How can a small helical protein grip a surface where greasy side chains lie among charges and loop backbone? It must cover leucines and phenylalanines without leaving nearby polar groups short of partners. That is the problem posed by this site on an archaeal protein containing an iron dependent repressor metal binding and dimerisation domain.

The target sequence is MNDIDYKVLKIIYRNDSKAKIKLIQQKLNQYGYENVPYSTIDSCIERLNEQNLVVWEKYHPIELTAKGENYAKELIRHTQLLEVLLYKELDLTTEEAHNESEKFNLLFSCKTINKICEKYDHPEQCPCGEEILNSSNCFCQKEFSE

The starting minibinder, 93 residues long, is NSEESASDKLMSIYEDAKELLKELAALAGEEVDEEELEAMERAARRGDKRRFAIYLFELLARYLQAIRQRGGDADDDEIQEQRWRILRRLIAA

A model of the two together, with the target as the first chain:
């Protein structure tokens, strides 16, 4: 998967797992992908479809599969916990921490991400105020029993 | 007094980070970006932990992403441990 593919996946997820190509194009500006041709977005959707992360029919919104939703949640969780580390320990602003974390696209393992979660006593929110997500393969390991 | 300064700590971390980044660049089939390394070194010499961290993360993301695109294993356990070790030292500085 290319960097733009990860960003498209997150854009669809954040739009209730359903998005039209025009909205995807508009939101890609936030990641520095300005005025991306629809043909480039079509290629991203084809790559995501080949991995069973989305379903798409021409003239219909792109929709995440259950696998695609879970993959997006894992990707966002990794970004969020890296933000916590960078913000709390390395004196980055919330914007700086977000920008740096967005570059990794699952380049850290779930094991490493969960070490960060443990280090900060299972944070519930990232510095941006968003709730930290869980995926089936990467989730908070906080115990709930007495 | 033998207590290490912020600049001395960051310079020690820089030397280890430089060697890791050169290894990652080689695995990515690239030459390490000398201009960015020099900027990282300048931040370390000034004791500027924030700028040092930004440069380090930018280069890590660049080379790890390039390794993945070439079909390499950016998630290799040894590489992950080296990254975590450098981060722990940076946090303690």
């Amino acid at each position: 998967m290319n960097d733009i593919d990860y960003k498209v996946l997150k854009i669809i997820y954040r739009n209730d797992s359903k998005a039209k190509i025009k909205l995807i194009q508009q939101k890609l500006n936030q990641y520095g992908y300005e005025n991306v041709p629809y043909s480039t977005i079509d290629s991203c959707i084809e790559r995501l479809n080949e991995q069973n992360l989305v379903v798409w029919e021409k003239y219909h919104p792109i929709e995440l599969t259950a696998k695609g939703e879970n993959y997006a949640k894992e990707l966002i969780r990794h970004t969020q916990l890296l933000e916590v580390l960078l913000y709390k320990e390395l004196d980055l602003t919330t914007e700086e921490a977000h920008n740096e974390s967005e570059k990794f696209n699952l380049l850290f393992s779930c094991k490493t991400i969960n070490k960060i979660c443990e280090k900060y006593d299972h944070p519930e929110q990232c510095p941006c105020g968003e709730e930290i997500l869980n995926s089936s393969n990467c989730f908070c390991q906080k115990e709930f029993s007495e | 007094n033998s207590e290490e300064s912020a600049s001395d700590k960051l310079m020690s971390i820089y030397e280890d980070a430089k060697e890791l980044l050169k290894e990652l660049a080689a695995l990515a089939g690239e030459e390490v970006d000398e201009e960015e390394l020099e900027a990282m070194e300048r931040a370390a010499r000034r004791g500027d932990k924030r700028r040092f961290a930004i440069y380090l993360f930018e280069l890590l993301a660049r080379y790890l992403q390039a390794i993945r695109q070439r079909g390499g294993d950016a998630d290799d356990d040894e590489i992950q441990e080296q990254r975590w070790r450098i981060l722990r030292r940076l946090i303690a500085a």

Every structure and outcome here is a computer prediction, with no laboratory measurement behind it. Mutations are always in the binder. Each mutant is built from and compared with the reference, the most favorable design up to that point.

What does D75F do to a binder loop where Asp75 only grazes the target's Leu107?

Result: The mutant is predicted to bind far better and becomes the reference. Phe75 lies against the target's Leu106, Leu107, Phe108 and Ser109. A ring probably covers this largely nonpolar loop as a small, charged side chain cannot.

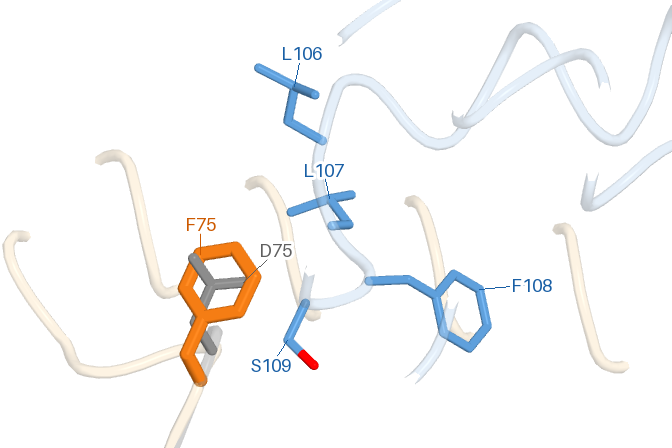
D75F is shown beside target Leu106, Leu107, Phe108 and Ser109, with the old side chain gray, the new one orange and the target's residues blue. These views use one predicted model apiece and draw its polar contacts as dashes; the text follows the consensus of the predictions, so the two can differ.

In the binder's third helix, Ala61 touches the target's Lys103 and Phe104. How does A61Q fare?

Result: It is computed to be unfavorable and is dropped. Gln61 keeps both neighbors but forms no hydrogen bond, and binder Glu58 loses its packing against Lys103. In this setting, the amide may take up room without earning anything.

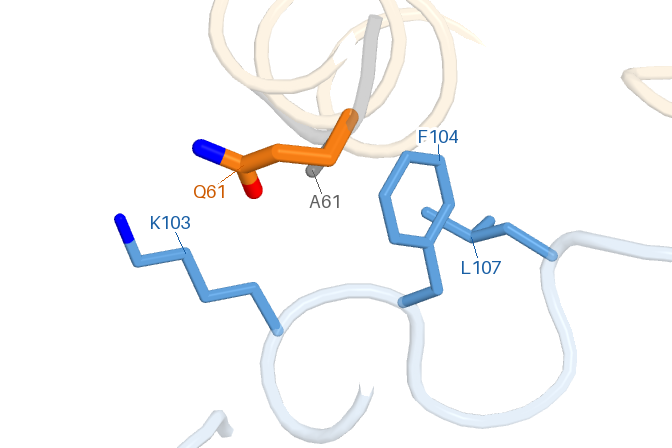
A61Q is shown with target Lys103, Phe104 and Leu107.

What follows from F75H, which changes the ring covering target residues Leu106 to Ser109?

Result: Predicted binding is about the same, so Phe75 stays. His75 rests against Phe108 and Ser109 and hydrogen-bonds to the Leu106 backbone. That bond may offset the reduced nonpolar contact.

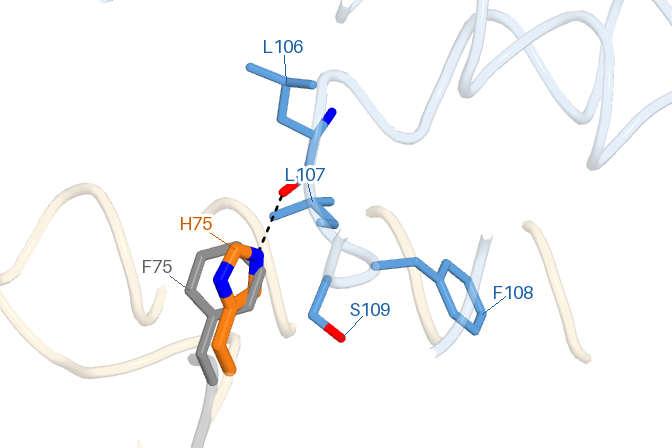
F75H is shown with target Leu106, Leu107, Phe108 and Ser109.

Trp84, in the binder's fourth helix, lies across the target's Thr112, Lys115 and Ile116. What is the effect of W84S?

Result: The mutation is predicted to diminish binding greatly and is discarded. The mutant cannot be placed reliably on the target, so its contacts are unknown. Serine is presumably too small to replace the broad indole surface.

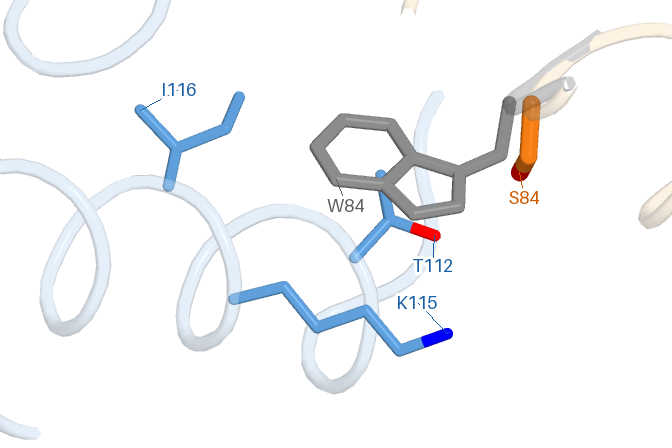
W84S is laid onto the reference's pose, with target Thr112, Lys115 and Ile116.

Binder Arg68, in the third helix, touches the target's Leu107 and hydrogen-bonds to Tyr6 and the backbone of Asn105 and Leu106. How does R68K compare?

Result: This mutant is predicted to bind worse, and arginine remains. Lys68 keeps the bonds to Tyr6 and Asn105 but loses Leu106 and Leu107. The charge is unchanged, so arginine's wider spread of hydrogen-bond donors is the likely difference.

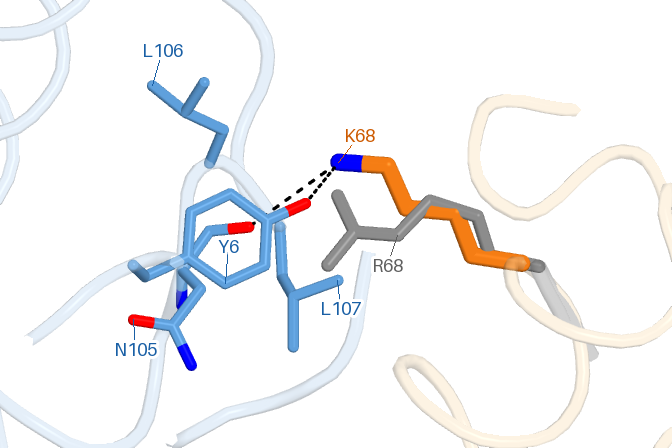
R68K is shown with target Tyr6, Asn105, Leu106 and Leu107.

What happens when F57Y adds a hydroxyl to the third-helix ring that meets the target's Leu86, Leu90 and Phe104?

Result: The change is computed to be strongly unfavorable, and Phe57 is kept. No dependable binding arrangement emerges. The hydroxyl may be crowded, or stranded without a partner, in this greasy patch.

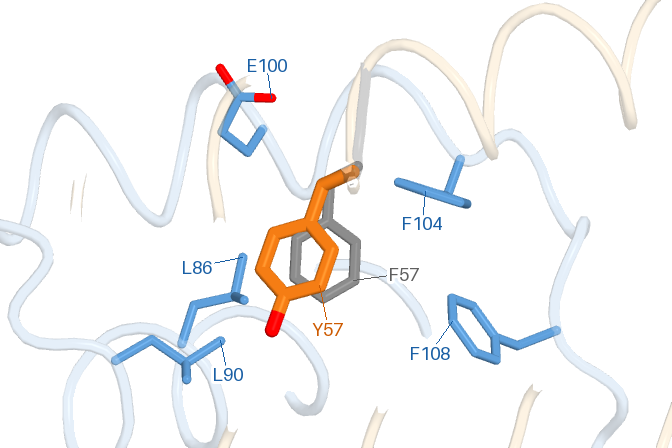
F57Y is laid onto the reference's pose, with target Leu86, Leu90, Glu100, Phe104 and Phe108.

Next door, binder Glu58 forms a salt bridge with the target's Lys103 but also sits against the like charge of Glu100. What does E58L bring?

Result: The mutant is predicted to bind far worse and is set aside. Its position on the target is uncertain, leaving no contacts to interpret. One possibility is that a bulky, branched hydrocarbon fits poorly between these charged residues.

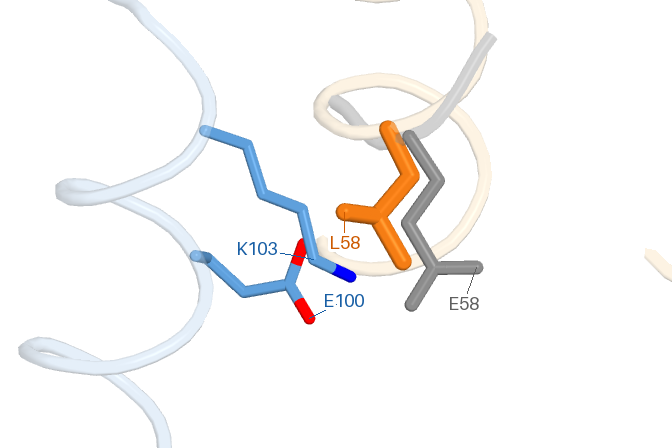
E58L is laid onto the reference's pose, with target Glu100 and Lys103.

Leu87, in the binder's fourth helix, touches the target's Leu85. Does moving its branch point with L87I matter?

Result: The swap is predicted to boost binding, and this mutant becomes the reference. Ile87 contacts the target's Phe108 instead of Leu85. With size and polarity unchanged, shape is the likely reason.

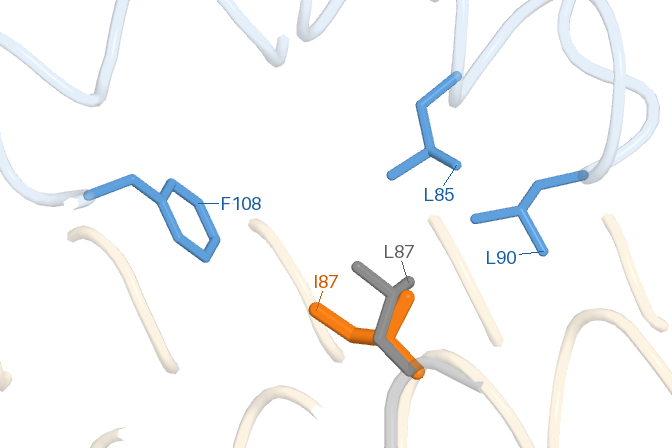
L87I is shown with target Leu85, Leu90 and Phe108.

In the binder's third helix, Ile54 rests on the target's Leu92, while Gln65 skims Asp3, Lys103, Asn105 and Leu107. What comes of I54Y/Q65Y?

Result: The pair is computed to be highly unfavorable, and neither mutation is kept. Tyr54 loses Leu92 and only brushes Glu100, while Tyr65 makes glancing contact with Asn2, Asp3 and Leu107. Neither ring seems to find a snug seat, though the cost cannot be divided between them.

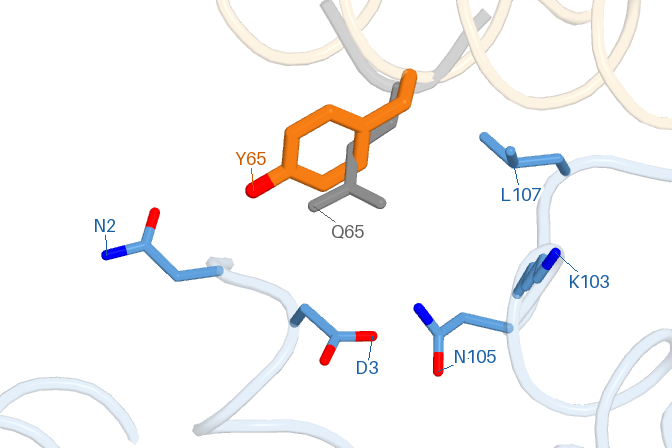
Q65Y is shown with target Asn2, Asp3, Lys103, Asn105 and Leu107.

Binder Gln80, in the fourth helix, hydrogen-bonds to the target's Ser109. What does Q80D do?

Result: It is predicted to diminish binding, so Gln80 stays. Asp80 keeps the Ser109 bond and adds another to the target's Thr112, so the contacts do not explain the loss. Drawing a charge away from water may cost more than the bond returns.

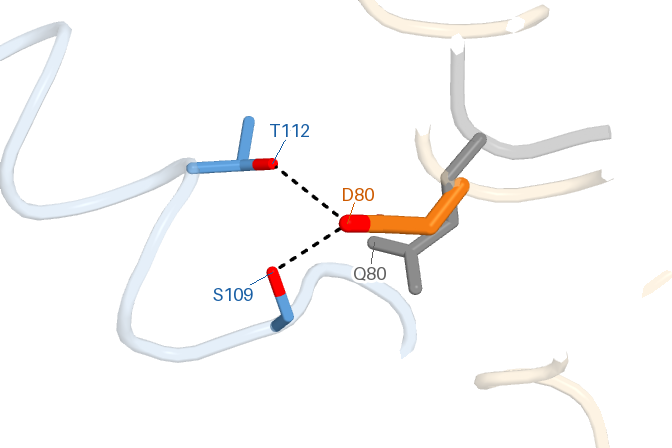
Q80D is shown with target Ser109 and Thr112.

How does I54L/Q80D fare, altering the binder residues that meet the target's Leu92 and Ser109?

Result: This mutant is predicted to bind worse and is not adopted. Leu54 touches the target's Leu92 and Glu100, and Asp80 again bonds to Ser109 and Thr112. The outcome resembles Q80D alone, suggesting that Leu54 makes little difference.

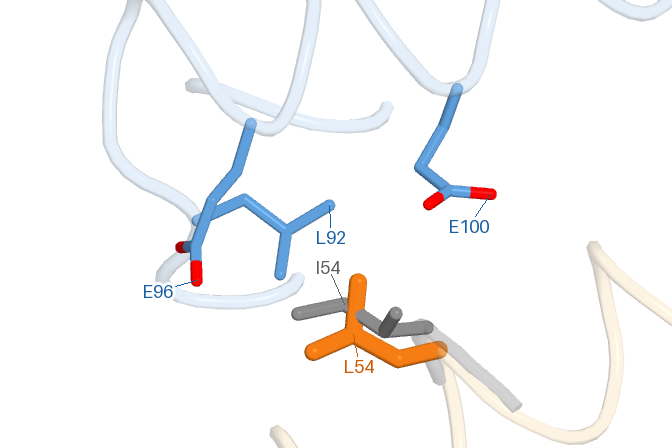
I54L is shown with target Leu92, Glu96 and Glu100.

What about A61Q/Q80D, which replaces the alanine beside the target's Lys103 and Phe104 along with the glutamine bonded to Ser109?

Result: The pair is computed to be roughly neutral, and the reference stands. Gln61 touches Phe104 and now hydrogen-bonds to the target backbone at Lys103 and Asn105, while Asp80 bonds to Ser109 and Thr112. Each mutation was unfavorable alone, although A61Q was tried before Ile87 arrived. Glutamine may pay its way when its amide finds backbone partners.

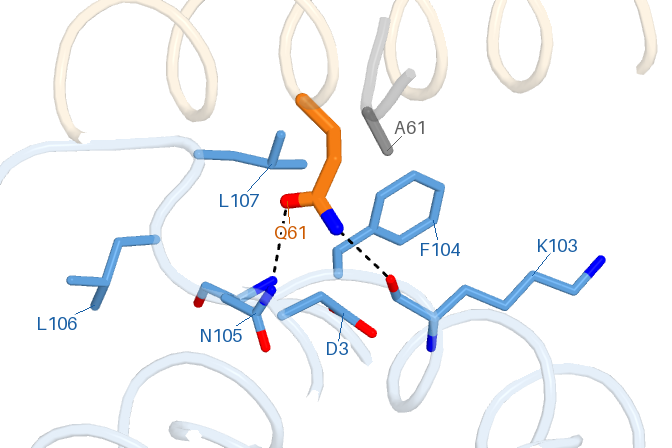
A61Q is shown with target Asp3, Lys103, Phe104, Asn105, Leu106 and Leu107.

Ala53, in the binder's third helix, touches the target's Leu90, and binder Arg68 now engages Tyr6, Leu107 and the Asn105 backbone. What is the effect of A53Y/R68K?

Result: Together they are predicted to diminish binding sharply, and both are dropped. Tyr53 gains no partner beyond Leu90, and Lys68 keeps Tyr6 and Leu107 but loses the backbone bond. Lysine was already unfavorable alone, and the large ring may add crowding, though it is never tested separately.

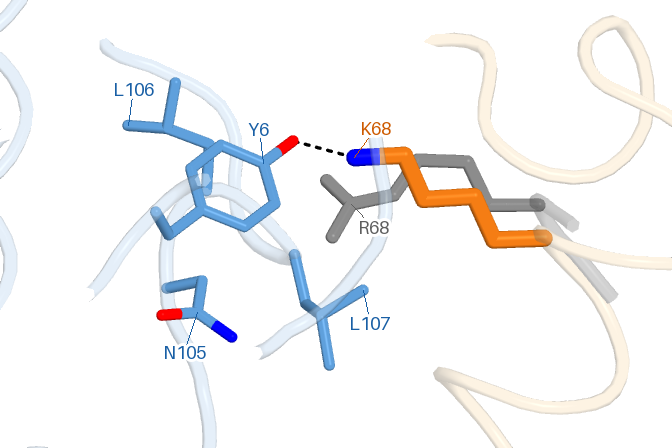
R68K is shown with target Tyr6, Asn105, Leu106 and Leu107.

Binder Leu60 touches the target's Phe104, and its neighbor Ala61 touches Lys103 and Phe104. What does L60Q/A61Q do?

Result: The mutant is predicted to bind far better and becomes the reference. Gln60 only grazes the target's Leu107, while Gln61 lies against Phe104 and hydrogen-bonds to the Asn105 backbone. Farther off, binder Arg50 trades its salt bridge with the target's Glu96 for backbone bonds to Leu90 and Asp91. Similar changes appeared with the neutral A61Q/Q80D, so they do not fully explain the gain. Replacing Leu60 may let the helix settle differently, but the credit belongs to the pair.

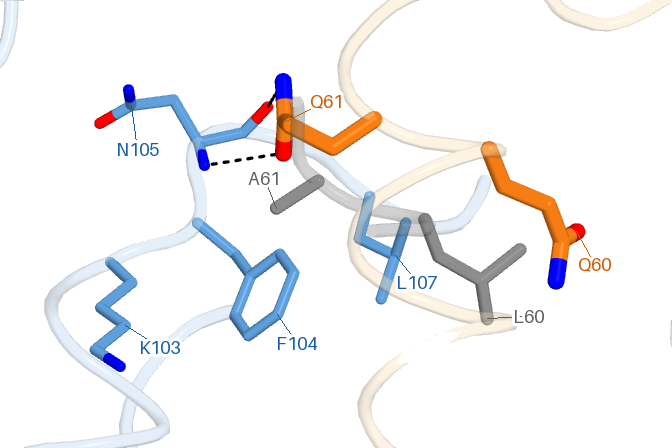
L60Q/A61Q is shown with target Lys103, Phe104, Asn105 and Leu107.

Met11, in the binder's first helix, has no lasting target contact, while binder Glu58 now touches the target's Phe104 and remains near Glu100. How does M11L/E58A compare?

Result: Predicted binding is essentially unchanged, and the reference is retained. Leu11 also stays clear of the target, and Ala58 just brushes Phe104. Relief of charge repulsion may balance the lost packing. Glutamate seems dispensable here, so the earlier E58L result may reflect leucine's bulk or the different reference.

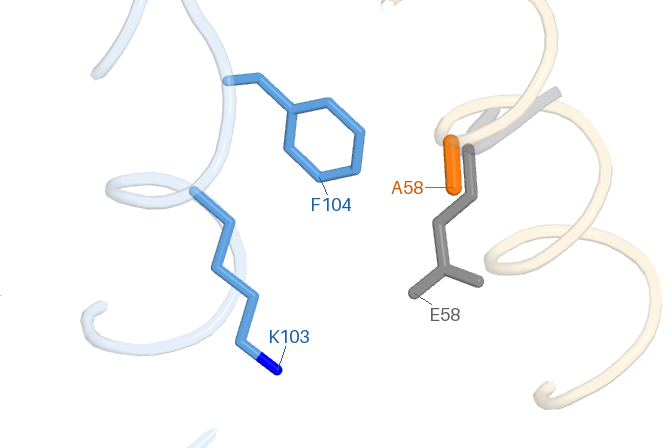
E58A is shown with target Lys103 and Phe104.

Binder Phe57 now contacts the target's Leu86, Phe104, Leu107 and Phe108, and Phe75 covers Leu106 to Ser109. What follows from F57M/F75N?

Result: The combination is computed to be unfavorable and is not kept. Met57 touches Leu86, Glu100 and Phe104 but loses Leu107 and Phe108. Asn75 bonds to the Leu106 backbone, as histidine did, but without histidine's packing. Lost ring surface is a plausible cause, at either position or both.

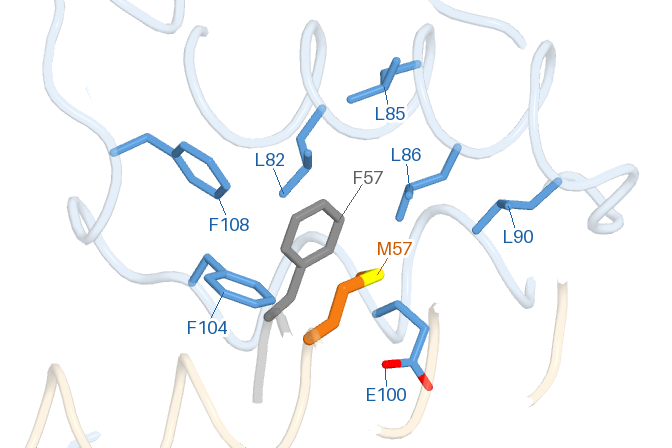
F57M is shown with target Leu82, Leu85, Leu86, Leu90, Glu100, Phe104 and Phe108.

The best design overall is therefore L60Q/A61Q/D75F/L87I. It has a confidently modelled interface and is predicted to bind far better than the starting binder.

Its sequence is NSEESASDKLMSIYEDAKELLKELAALAGEEVDEEELEAMERAARRGDKRRFAIYLFELQQRYLQAIRQRGGDAFDDEIQEQRWRIIRRLIAA

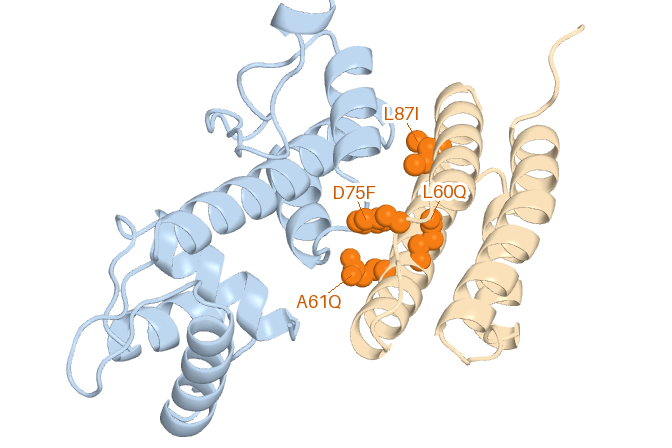
The whole final complex is shown with the target pale blue, the binder pale orange and the side chains that differ from the start as orange spheres.

What does this target want from a binder? The predictions favor nonpolar cover centered on its Phe104, Leu107 and Phe108. On the binder, that means phenylalanine at 57, isoleucine over leucine at 87, and a ring at 75, either phenylalanine or histidine. They also favor a broad side chain at 84, where tryptophan spans the target's Thr112, Lys115 and Ile116.

Around this core, the modelled interface offers polar partners to the target's backbone through binder Arg50, Gln61, Gln65, Arg68 and Arg83. Arginine is favored over lysine at 68, and glutamine at 61 is favored when paired with glutamine at 60.

The predictions argue against tyrosine at 57, leucine at 58, serine at 84 and, on its own, aspartate at 80. Tyrosines at 53, 54 and 65 are suspect too, though each appears only in a double mutant. An added hydrogen bond or a larger side chain does not by itself improve predicted binding, and a mutation's value can depend on the residues around it.